# Editing a minibinder against a Bordetella DUF4376 domain-containing protein

The target was a DUF4376 domain-containing protein from Bordetella.

Target sequence, possibly a single domain of the protein: MIYYAQSTGGFYDSAVHGTAIPPDAVQITAAERDRALDAQASGKTISGVDSNGNMVLSDPPAPTLDELKLAKAADMTAACLAAIDSGFDYDGHRFDSDLVSRTNIIGTATGVQAGIALPQGFTWRTSDNENVPMDGDGVIALGAALLQHVNQQYATSWQLKAQIEAATTPEDIAAISWPSTP

Starting binder sequence: SVNFNENGYIKLKYQVVDAEGEILKEEIGELRSEEEVLEFFLDGADEFFKFMEENPLQDKPLPSLYFTELED

Folding the sequences together gives this model.
Amino acid sequence: MIYYAQSTGGFYDSAVHGTAIPPDAVQITAAERDRALDAQASGKTISGVDSNGNMVLSDPPAPTLDELKLAKAADMTAACLAAIDSGFDYDGHRFDSDLVSRTNIIGTATGVQAGIALPQGFTWRTSDNENVPMDGDGVIALGAALLQHVNQQYATSWQLKAQIEAATTPEDIAAISWPSTP
Amino acid sequence: SVNFNENGYIKLKYQVVDAEGEILKEEIGELRSEEEVLEFFLDGADEFFKFMEENPLQDKPLPSLYFTELED
């Protein structure tokens, strides 16, 4: 037999818990237990049980405006970082911009500016595995394009966070999203 | 080419600096080949991007990365 105890917020089974079942426990059906657990998994709160063994469910408290703003701003930070890492278009090609790629681009461009020669036949590999021939000026220009890509994502994030801060309703916050761009 | 001095090295510093001027990371190297110089630039770039990722995109401008040649 299955029980729910308001005093503990726990489900009990007489075959397992025996005399450990709280004295306020109310017998419920397995179907009511499953209904309550399914509702809890979908975000509802178990408020209790009535005397007939019907589980009482409620919605969780609504987030405050400040909680919604904080969550949306975190979403925009994550979207910004993902956009930085997702590659960038330059000169008719798409280049990788993950941390290793960004490090290699900037480090190599800096090395060229400091007088390090590129090997003969130097190429940069694109996101679609094409080898693009580059000289030193080409690598310096690739570095500039990468930094422009990064700065654009930060600027977008700042603009969206300003909109979040100015929002006065949950609906206005929900409408703010990262732009769909590559 | 890199200009190594008469003792066969170049002395370099990199700094990652926040928007308020605080040094987040600084390294100095006495470097004796173009390979070592490139590795030093790669290290500076790696540290710069790691600070960008570990420092949220909140209300601060981006950090800066500086390379400086030092005298003996």
């Amino acid at each position: 037999m299955i029980y729910y105890a308001q005093s503990t917020g726990g489900f009990y089974d007489s075959a397992v818990h025996g005399t450990a079942i709280p004295p306020d426990a109310v017998q419920i059906t397995a179907a009511e237990r499953d209904r309550a657990l399914d509702a809890q998994a979908s975000g509802k709160t178990i408020s209790g049980v009535d005397s007939n063994g019907n589980m009482v469910l409620s919605d969780p408290p609504a987030p405050t405006l400040d909680e919604l703003k904080l969550a949306k701003a975190a979403d925009m930070t994550a979207a910004c970082l993902a956009a930085i890492d997702s590659g960038f278009d330059y000169d008719g090609h798409r280049f990788d911009s993950d941390l290793v790629s960004r490090t290699n681009i900037i480090g190599t461009a800096t090395g060229v500016q400091a007088g390090i020669a590129l090997p003969q036949g130097f190429t940069w590999r694109t996101s679609d595995n094409e080898n693009v021939p580059m000289d030193g000026d080409g690598v310096i220009a690739l570095g500039a394009a990468l930094l422009q890509h990064v700065n654009q994502q930060y600027a977008t994030s700042w603009q969206l966070k300003a909109q979040i801060e100015a929002a006065t309703t949950p609906e206005d916050i929900a409408a703010i999203s990262w732009p769909s761009t590559p | 080419s890199v200009n190594f001095n008469e003792n066969g090295y170049i002395k370099l510093k990199y700094q990652v600096v926040d928007a308020e001027g605080e040094i987040l990371k600084e390294e100095i190297g006495e470097l004796r080949s173009e390979e070592e110089v490139l590795e030093f630039f790669l290290d500076g770039a790696d540290e710069f991007f790691k600070f960008m990722e570990e420092n949220p995109l909140q209300d601060k401008p981006l950090p800066s990365l500086y390379f400086t040649e030092l005298e003996d």

Every structure described here, and every gain, loss or lack of change in binding, was computed rather than measured.

## Trial 1: V2→I, V37→M and D46→L

In the starting binder, loop residue V2 grazed target A114, G115 and I116. On the binder's first helix, V37 rested against target I116 and D46 against target T103. With V2→I, V37→M and D46→L together, predicted affinity rose sharply, and this variant became the baseline.

I2 settled against target G115 and I116, M37 only brushed I116, and L46 met target L99. Elsewhere, binder M52 gained a backbone hydrogen bond to target Y154 and binder E53 reached target L81, while binder K50 and L57 lost their packing with L99 and Y154, respectively. Better nonpolar coverage may explain the gain, but no single edit could be credited.

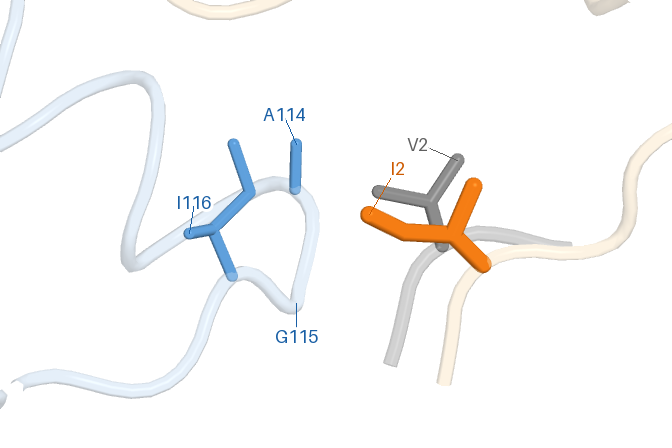
V2→I beside target A114, G115 and I116, with the old side chain in gray, the new one in orange and target residues in blue. Each close-up shows one of several predicted models, with close polar atoms joined by dashes; the text follows the consensus of the predictions, so the two can differ.

## Trial 2: M52→L

Binder M52, on the helix, lay against target V150 and Y154 and hydrogen-bonded to Y154 through its backbone. M52→L yielded a binder predicted to be about equivalent to the baseline, so methionine stayed.

Leucine kept both interactions with Y154 but no longer packed against V150, suggesting that the V150 contact contributed little.

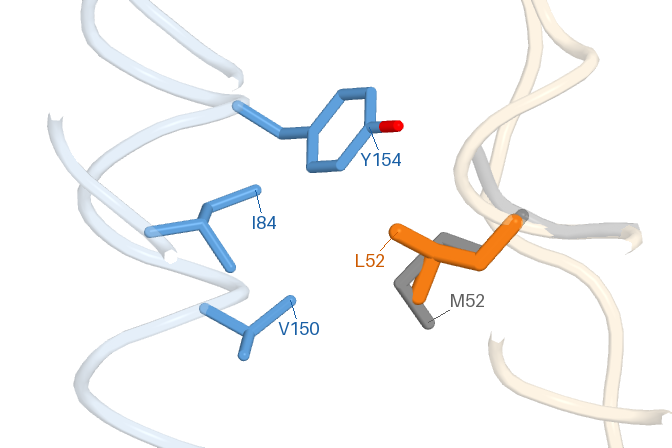
M52→L with target I84, V150 and Y154.

## Trial 3: F41→L

The ring of binder F41, also on the helix, covered target G107, T110, G111 and A114. The F41→L variant's predicted engagement with the target faded severely, and the edit was discarded.

No reliable bound arrangement emerged, so new contacts could not be assigned. Glycines and alanine leave a shallow patch on a helix, which a broad, flat ring probably covers better than a branched side chain.

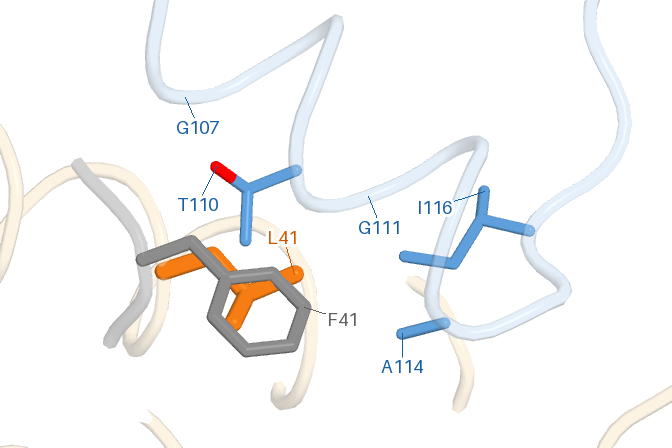
F41→L with target G107, T110, G111, A114 and I116.

## Trial 4: F49→D

Two helical turns along, binder F49 sat among target L99, R102, T103 and I106. For this binder, F49→D greatly hindered modelled binding, and the baseline stood.

The variant could not be placed on the target with confidence. Although aspartate can pair with arginine, this edit probably removed too much nonpolar surface and put a charge near leucine and isoleucine.

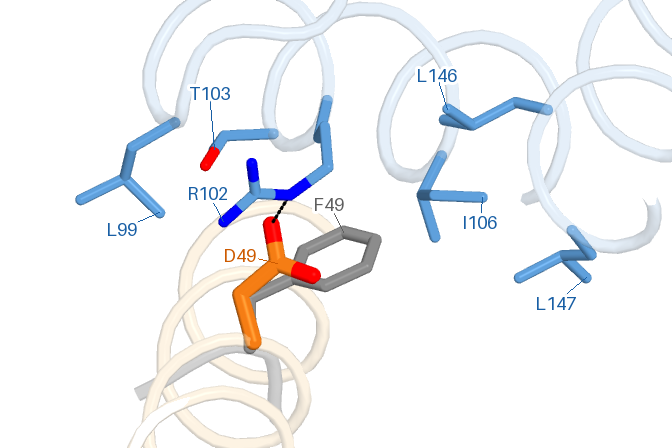
F49→D with target L99, R102, T103, I106, L146 and L147.

## Trial 5: A45→E, L65→F and F67→H

Binder A45, on the helix, touched target T103 and I106. On the binder's third strand, L65 grazed target I106 and F67 lay against target T110. With A45→E, L65→F and F67→H combined, expected affinity fell steeply, and none was kept.

The bound position was uncertain. A charged glutamate in alanine's small space was a plausible cause, but its effect could not be separated from those of the strand edits.

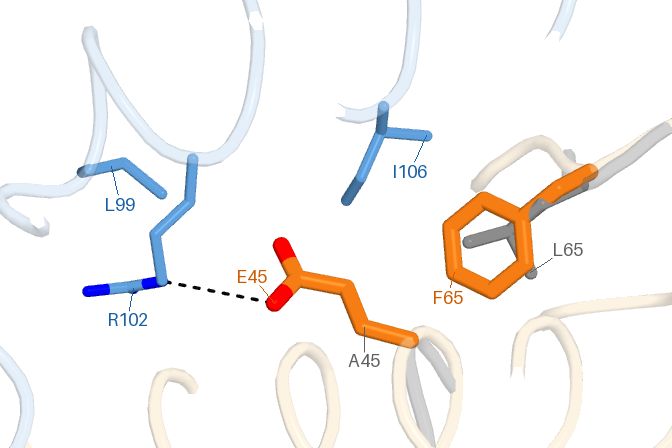
A45→E and L65→F near target L99, R102 and I106, with the old binder superimposed on the new pose.

## Trial 6: F41→A

This edit removed the binder ring that spanned target G107, T110, G111 and A114. F41→A yielded a far looser binder in the prediction and was dropped.

As with leucine, there was no dependable model of the complex. A methyl group presumably left the shallow patch uncovered, and the small target residues had little with which to fill the gap.

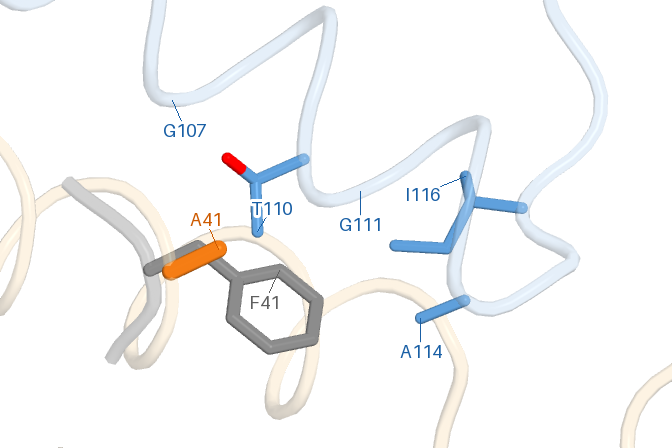
F41→A with target G107, T110, G111, A114 and I116.

## Trial 7: F49→K

Lysine replaced binder F49, which had contacted target L99, R102, T103 and I106. The F49→K variant's computed engagement weakened greatly, so phenylalanine remained.

Its placement was too doubtful for contacts to be read. A flexible, positive side chain near target R102 may have been unfavorable, but since the opposite charge also fared badly, loss of the ring was the simpler explanation.

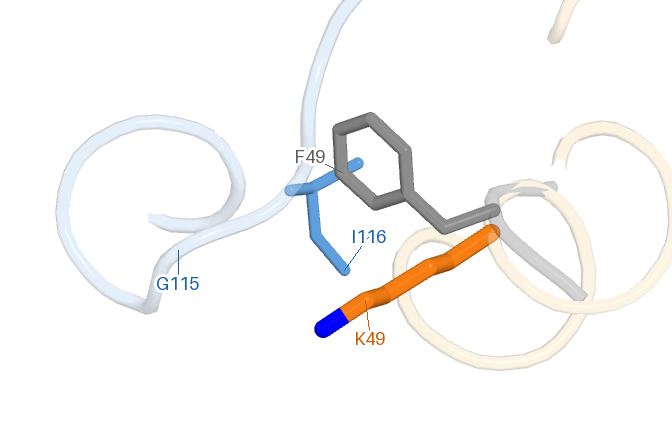
F49→K with target G115 and I116, with the old binder superimposed on the new pose.

## Trial 8: F49→N

A neutral amide took the place of the binder ring lying against target L99, R102, T103 and I106. For this binder, F49→N was predicted to hinder binding severely, and it was not retained.

N49 still touched target L99 and R102 and formed hydrogen bonds to R102 and T103, but it did not pack against I106. Binder I2 also lost its packing with target I116, as did binder E53 with target L81. The new hydrogen bonds apparently could not repay the loss of a large hydrophobic group.

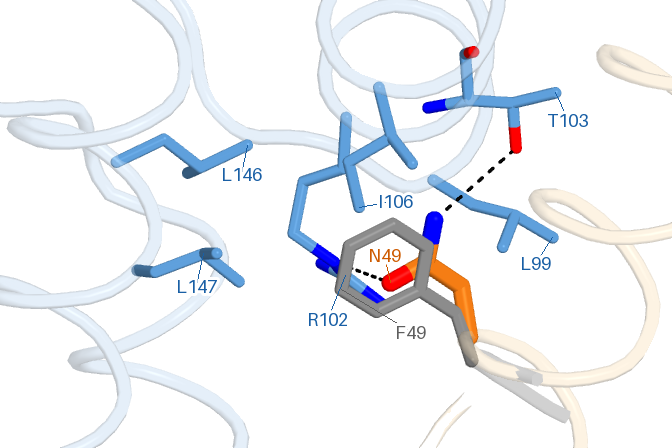
F49→N with target L99, R102, T103, I106, L146 and L147.

## Trial 9: I2→V, F41→Y and M52→L

In the baseline, binder I2 contacted target G115 and I116, F41 covered the target's glycine patch, and M52 met target V150 and Y154. With I2→V, F41→Y and M52→L, predicted affinity stayed about level, and the baseline was unchanged.

Y41 covered the same residues as phenylalanine, V2 only skimmed target A114 and G115, and L52 held on to Y154. Binder P56 and L57 gained contacts with target L81 and T77, respectively. The result suggested that position 41 accepted another aromatic ring, although offsetting effects among the edits remained possible.

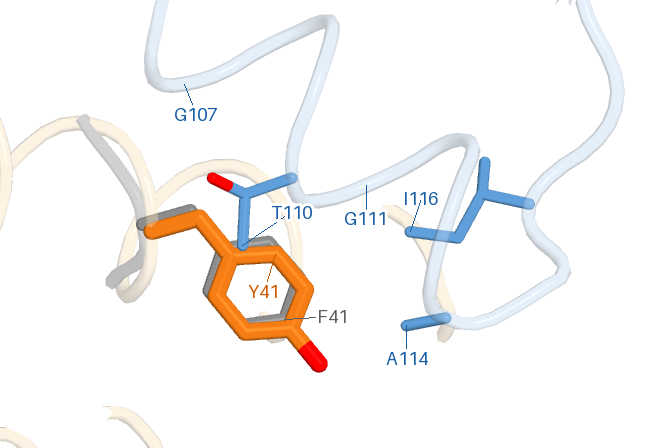
F41→Y with target G107, T110, G111, A114 and I116.

## Trial 10: F49→V

Binder F49, in contact with target L99, R102, T103 and I106, was exchanged for a small nonpolar residue. F49→V yielded a binder expected to be much looser, and the edit was set aside.

No trustworthy pose was found. Hydrophobic character alone seemed insufficient here, and the site probably also required the reach or shape of the ring.

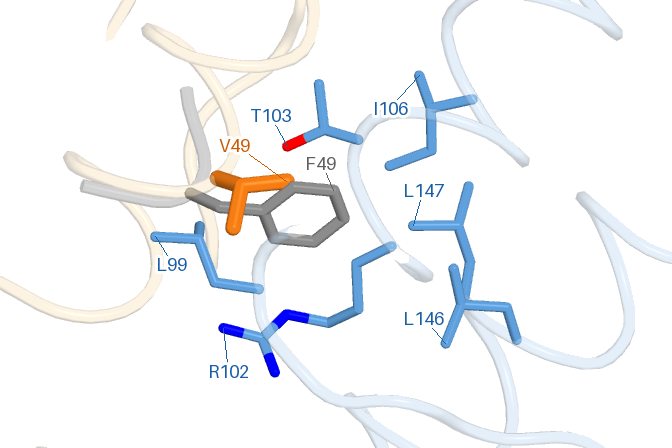
F49→V with target L99, R102, T103, I106, L146 and L147.

## Trial 11: L42→M

Binder L42, on the helix, leaned on target T103. The L42→M variant's predicted engagement intensified, and it became the baseline.

M42 also contacted T103. Binder L38 gained packing with target I116 and binder L62 with target W158, while binder F49 lost its packing with T103. The unbranched, flexible methionine may have let the binder seat itself better, since its own contacts did not explain the gain.

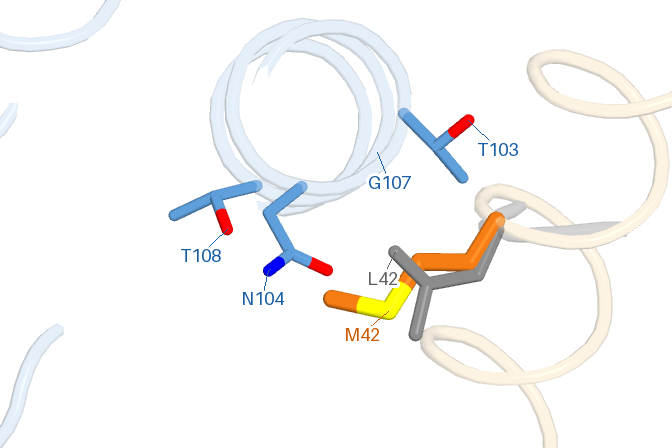
L42→M with target T103, N104, G107 and T108.

## Trial 12: L46→Q

Binder L46, one helical turn further, rested against target L99. For this binder, L46→Q was computed to be roughly neutral for binding, so leucine stayed.

Q46 gave up L99 and only brushed target T103. That this cost so little suggested that a hydrophobic side chain was not essential at position 46.

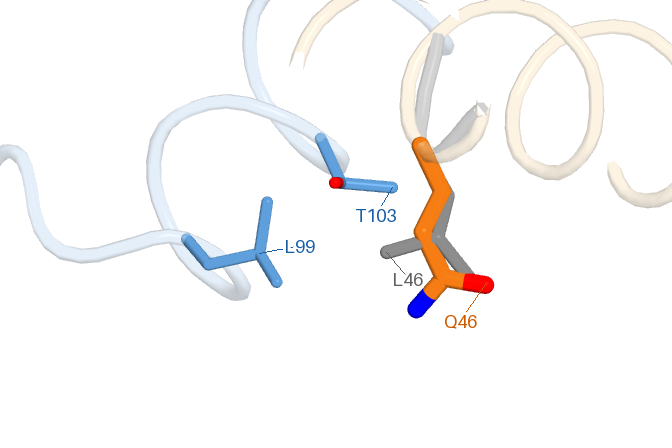
L46→Q with target L99 and T103.

## Trial 13: P56→Y

Binder P56, near the end of the helix, had no consistent contact with the target. With P56→Y, predicted affinity increased, and the edit entered the baseline.

Y56 nestled among target T77, C80, L81, Y154 and S157 and hydrogen-bonded to target S157 and K161. Binder M52 lost its backbone hydrogen bond to Y154, and binder E53 lost both a salt bridge with target R102 and a like-charge approach to target D85. Tyrosine probably helped by filling an underused site, offering a ring to its nonpolar walls and a hydroxyl to its polar groups.

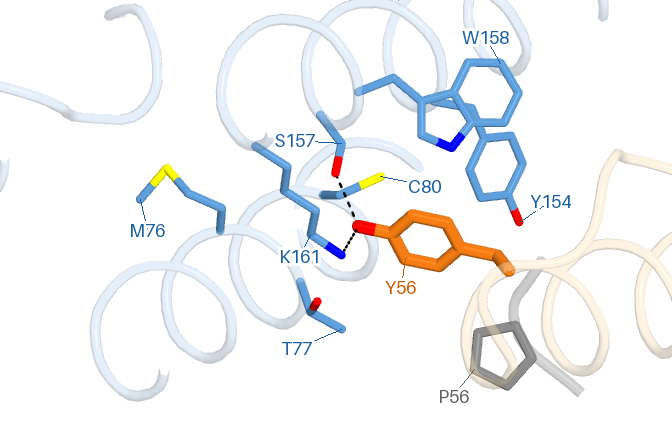
P56→Y with target M76, T77, C80, Y154, S157, W158 and K161.

## Trial 14: A45→V

Binder A45 lay between the rings of F41 and F49, against target T103 and I106. A45→V yielded a binder predicted to be on a par with the baseline and was not adopted.

Valine kept the same partners. Binder M42 gained target N104, while F41 lost its packing with target G107. There appeared to be room for a slightly larger nonpolar group, but no net benefit from it.

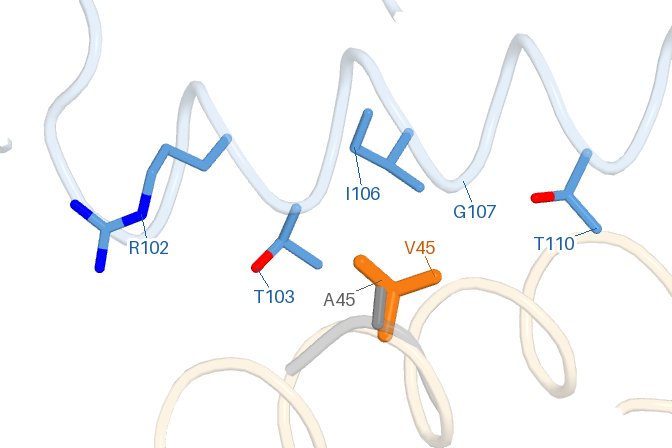
A45→V with target R102, T103, I106, G107 and T110.

## Trial 15: L57→Y

Binder L57, next to Y56, made only glancing contact with target T77 and L81. The L57→Y variant's modelled engagement remained steady, and leucine was retained.

Y57 lay more fully against both residues, and binder S1 gained a backbone-to-backbone hydrogen bond with target G115. The contacts did not explain why these additions brought no advantage.

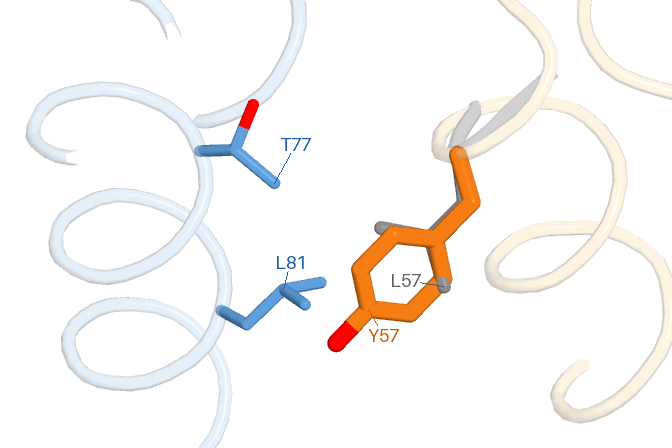
L57→Y with target T77 and L81.

## Trial 16: M37→L, L46→S and F49→I

Along the binder helix, M37 skimmed target A114 and I116, L46 touched target L99, and F49 contacted target L99, R102, I106 and L147. Together, M37→L, L46→S and F49→I strongly hindered predicted binding, and all were discarded.

L37 grazed I116 and S46 grazed target T103. I49 met R102, T103 and I106 but not L99 or L147. Binder F41 traded target G107 for I116, binder M42 gained target N104, and binder E34 lost I116. Removal of the ring at 49 was the likeliest cause given the earlier substitutions there, although this trial did not isolate it.

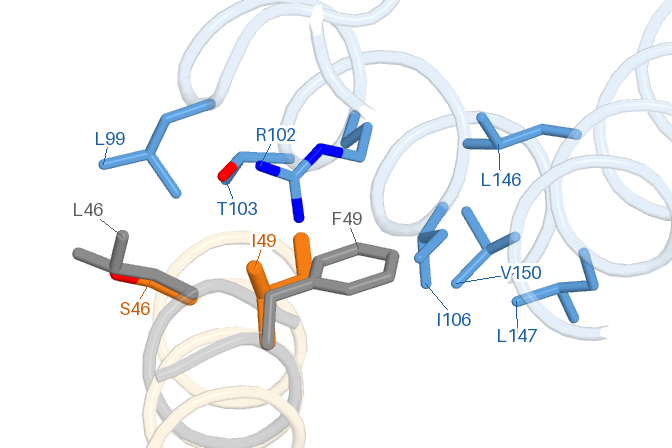
F49→I and L46→S with target L99, R102, T103, I106, L146, L147 and V150.

## Trial 17: E34→L

Binder E34, early in the helix, lay against target I116. With E34→L, expected affinity hardly moved, and glutamate stayed.

Leucine touched the same residue. The methylene groups of glutamate may already have supplied what this peripheral contact could use.

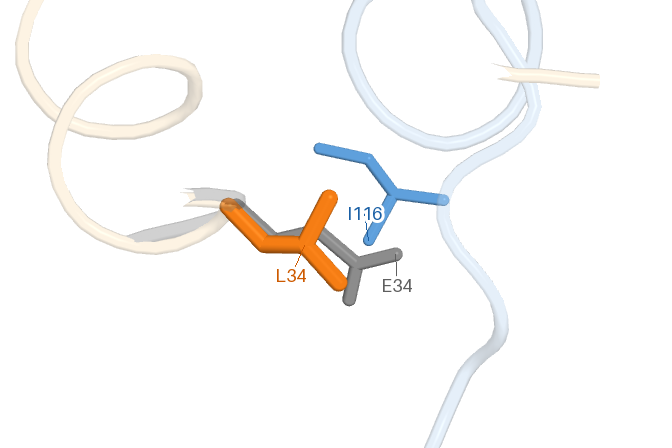
E34→L with target I116.

## Trial 18: L38→Q

Binder L38, a turn along the helix, also rested on target I116. L38→Q yielded a binder computed to be comparable to the baseline and was not carried forward.

Q38 exchanged that contact for a hydrogen bond to the backbone of target G107. Binder M42 and F49 gained packing with target N104 and T103, respectively. The new interactions may have balanced the lost one.

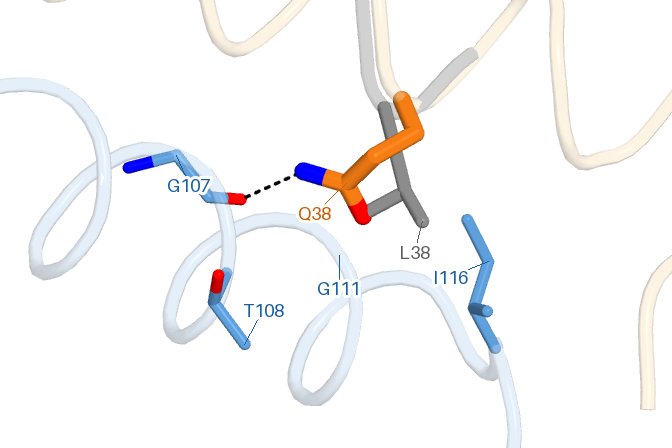
L38→Q with target G107, T108, G111 and I116.

## The resulting design

The best design was the baseline established in trial 13, carrying V2→I, V37→M, L42→M, D46→L and P56→Y. It was predicted to bind far better than the starting binder, and its interface was modelled with confidence.

Final binder sequence: SINFNENGYIKLKYQVVDAEGEILKEEIGELRSEEEMLEFFMDGALEFFKFMEENYLQDKPLPSLYFTELED

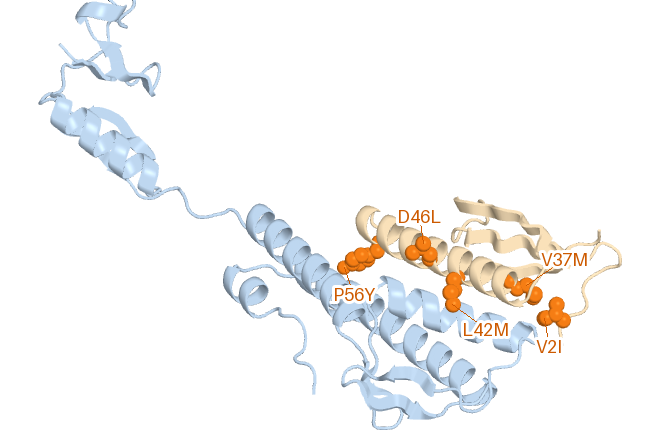
The whole final complex, with the target in pale blue, the binder in pale orange and side chains that differ from the start as orange spheres.

## What this target wants from a binder

The predictions favored a binder helix presenting aromatic side chains at positions 41, 49 and 56. Position 41 called for a flat ring over target G107, T110, G111 and A114, either phenylalanine or, judging from a combined trial, tyrosine. Position 49 called for phenylalanine against target L99, R102, I106 and L147. At 56, tyrosine combined packing around target C80 and Y154 with hydrogen bonds to target S157 and K161.

Around these binder residues, methionine was preferred to leucine at 42, and either alanine or valine served at 45. I2, M37 and L46 were favored as a group. Single substitutions at 34, 38, 46, 52 and 57 made little predicted difference, even when they added contacts.

The predictions argued against small or branched aliphatic residues at 41 and against charged, polar or smaller aliphatic residues at 49. They also disfavored the combination of A45→E, L65→F and F67→H.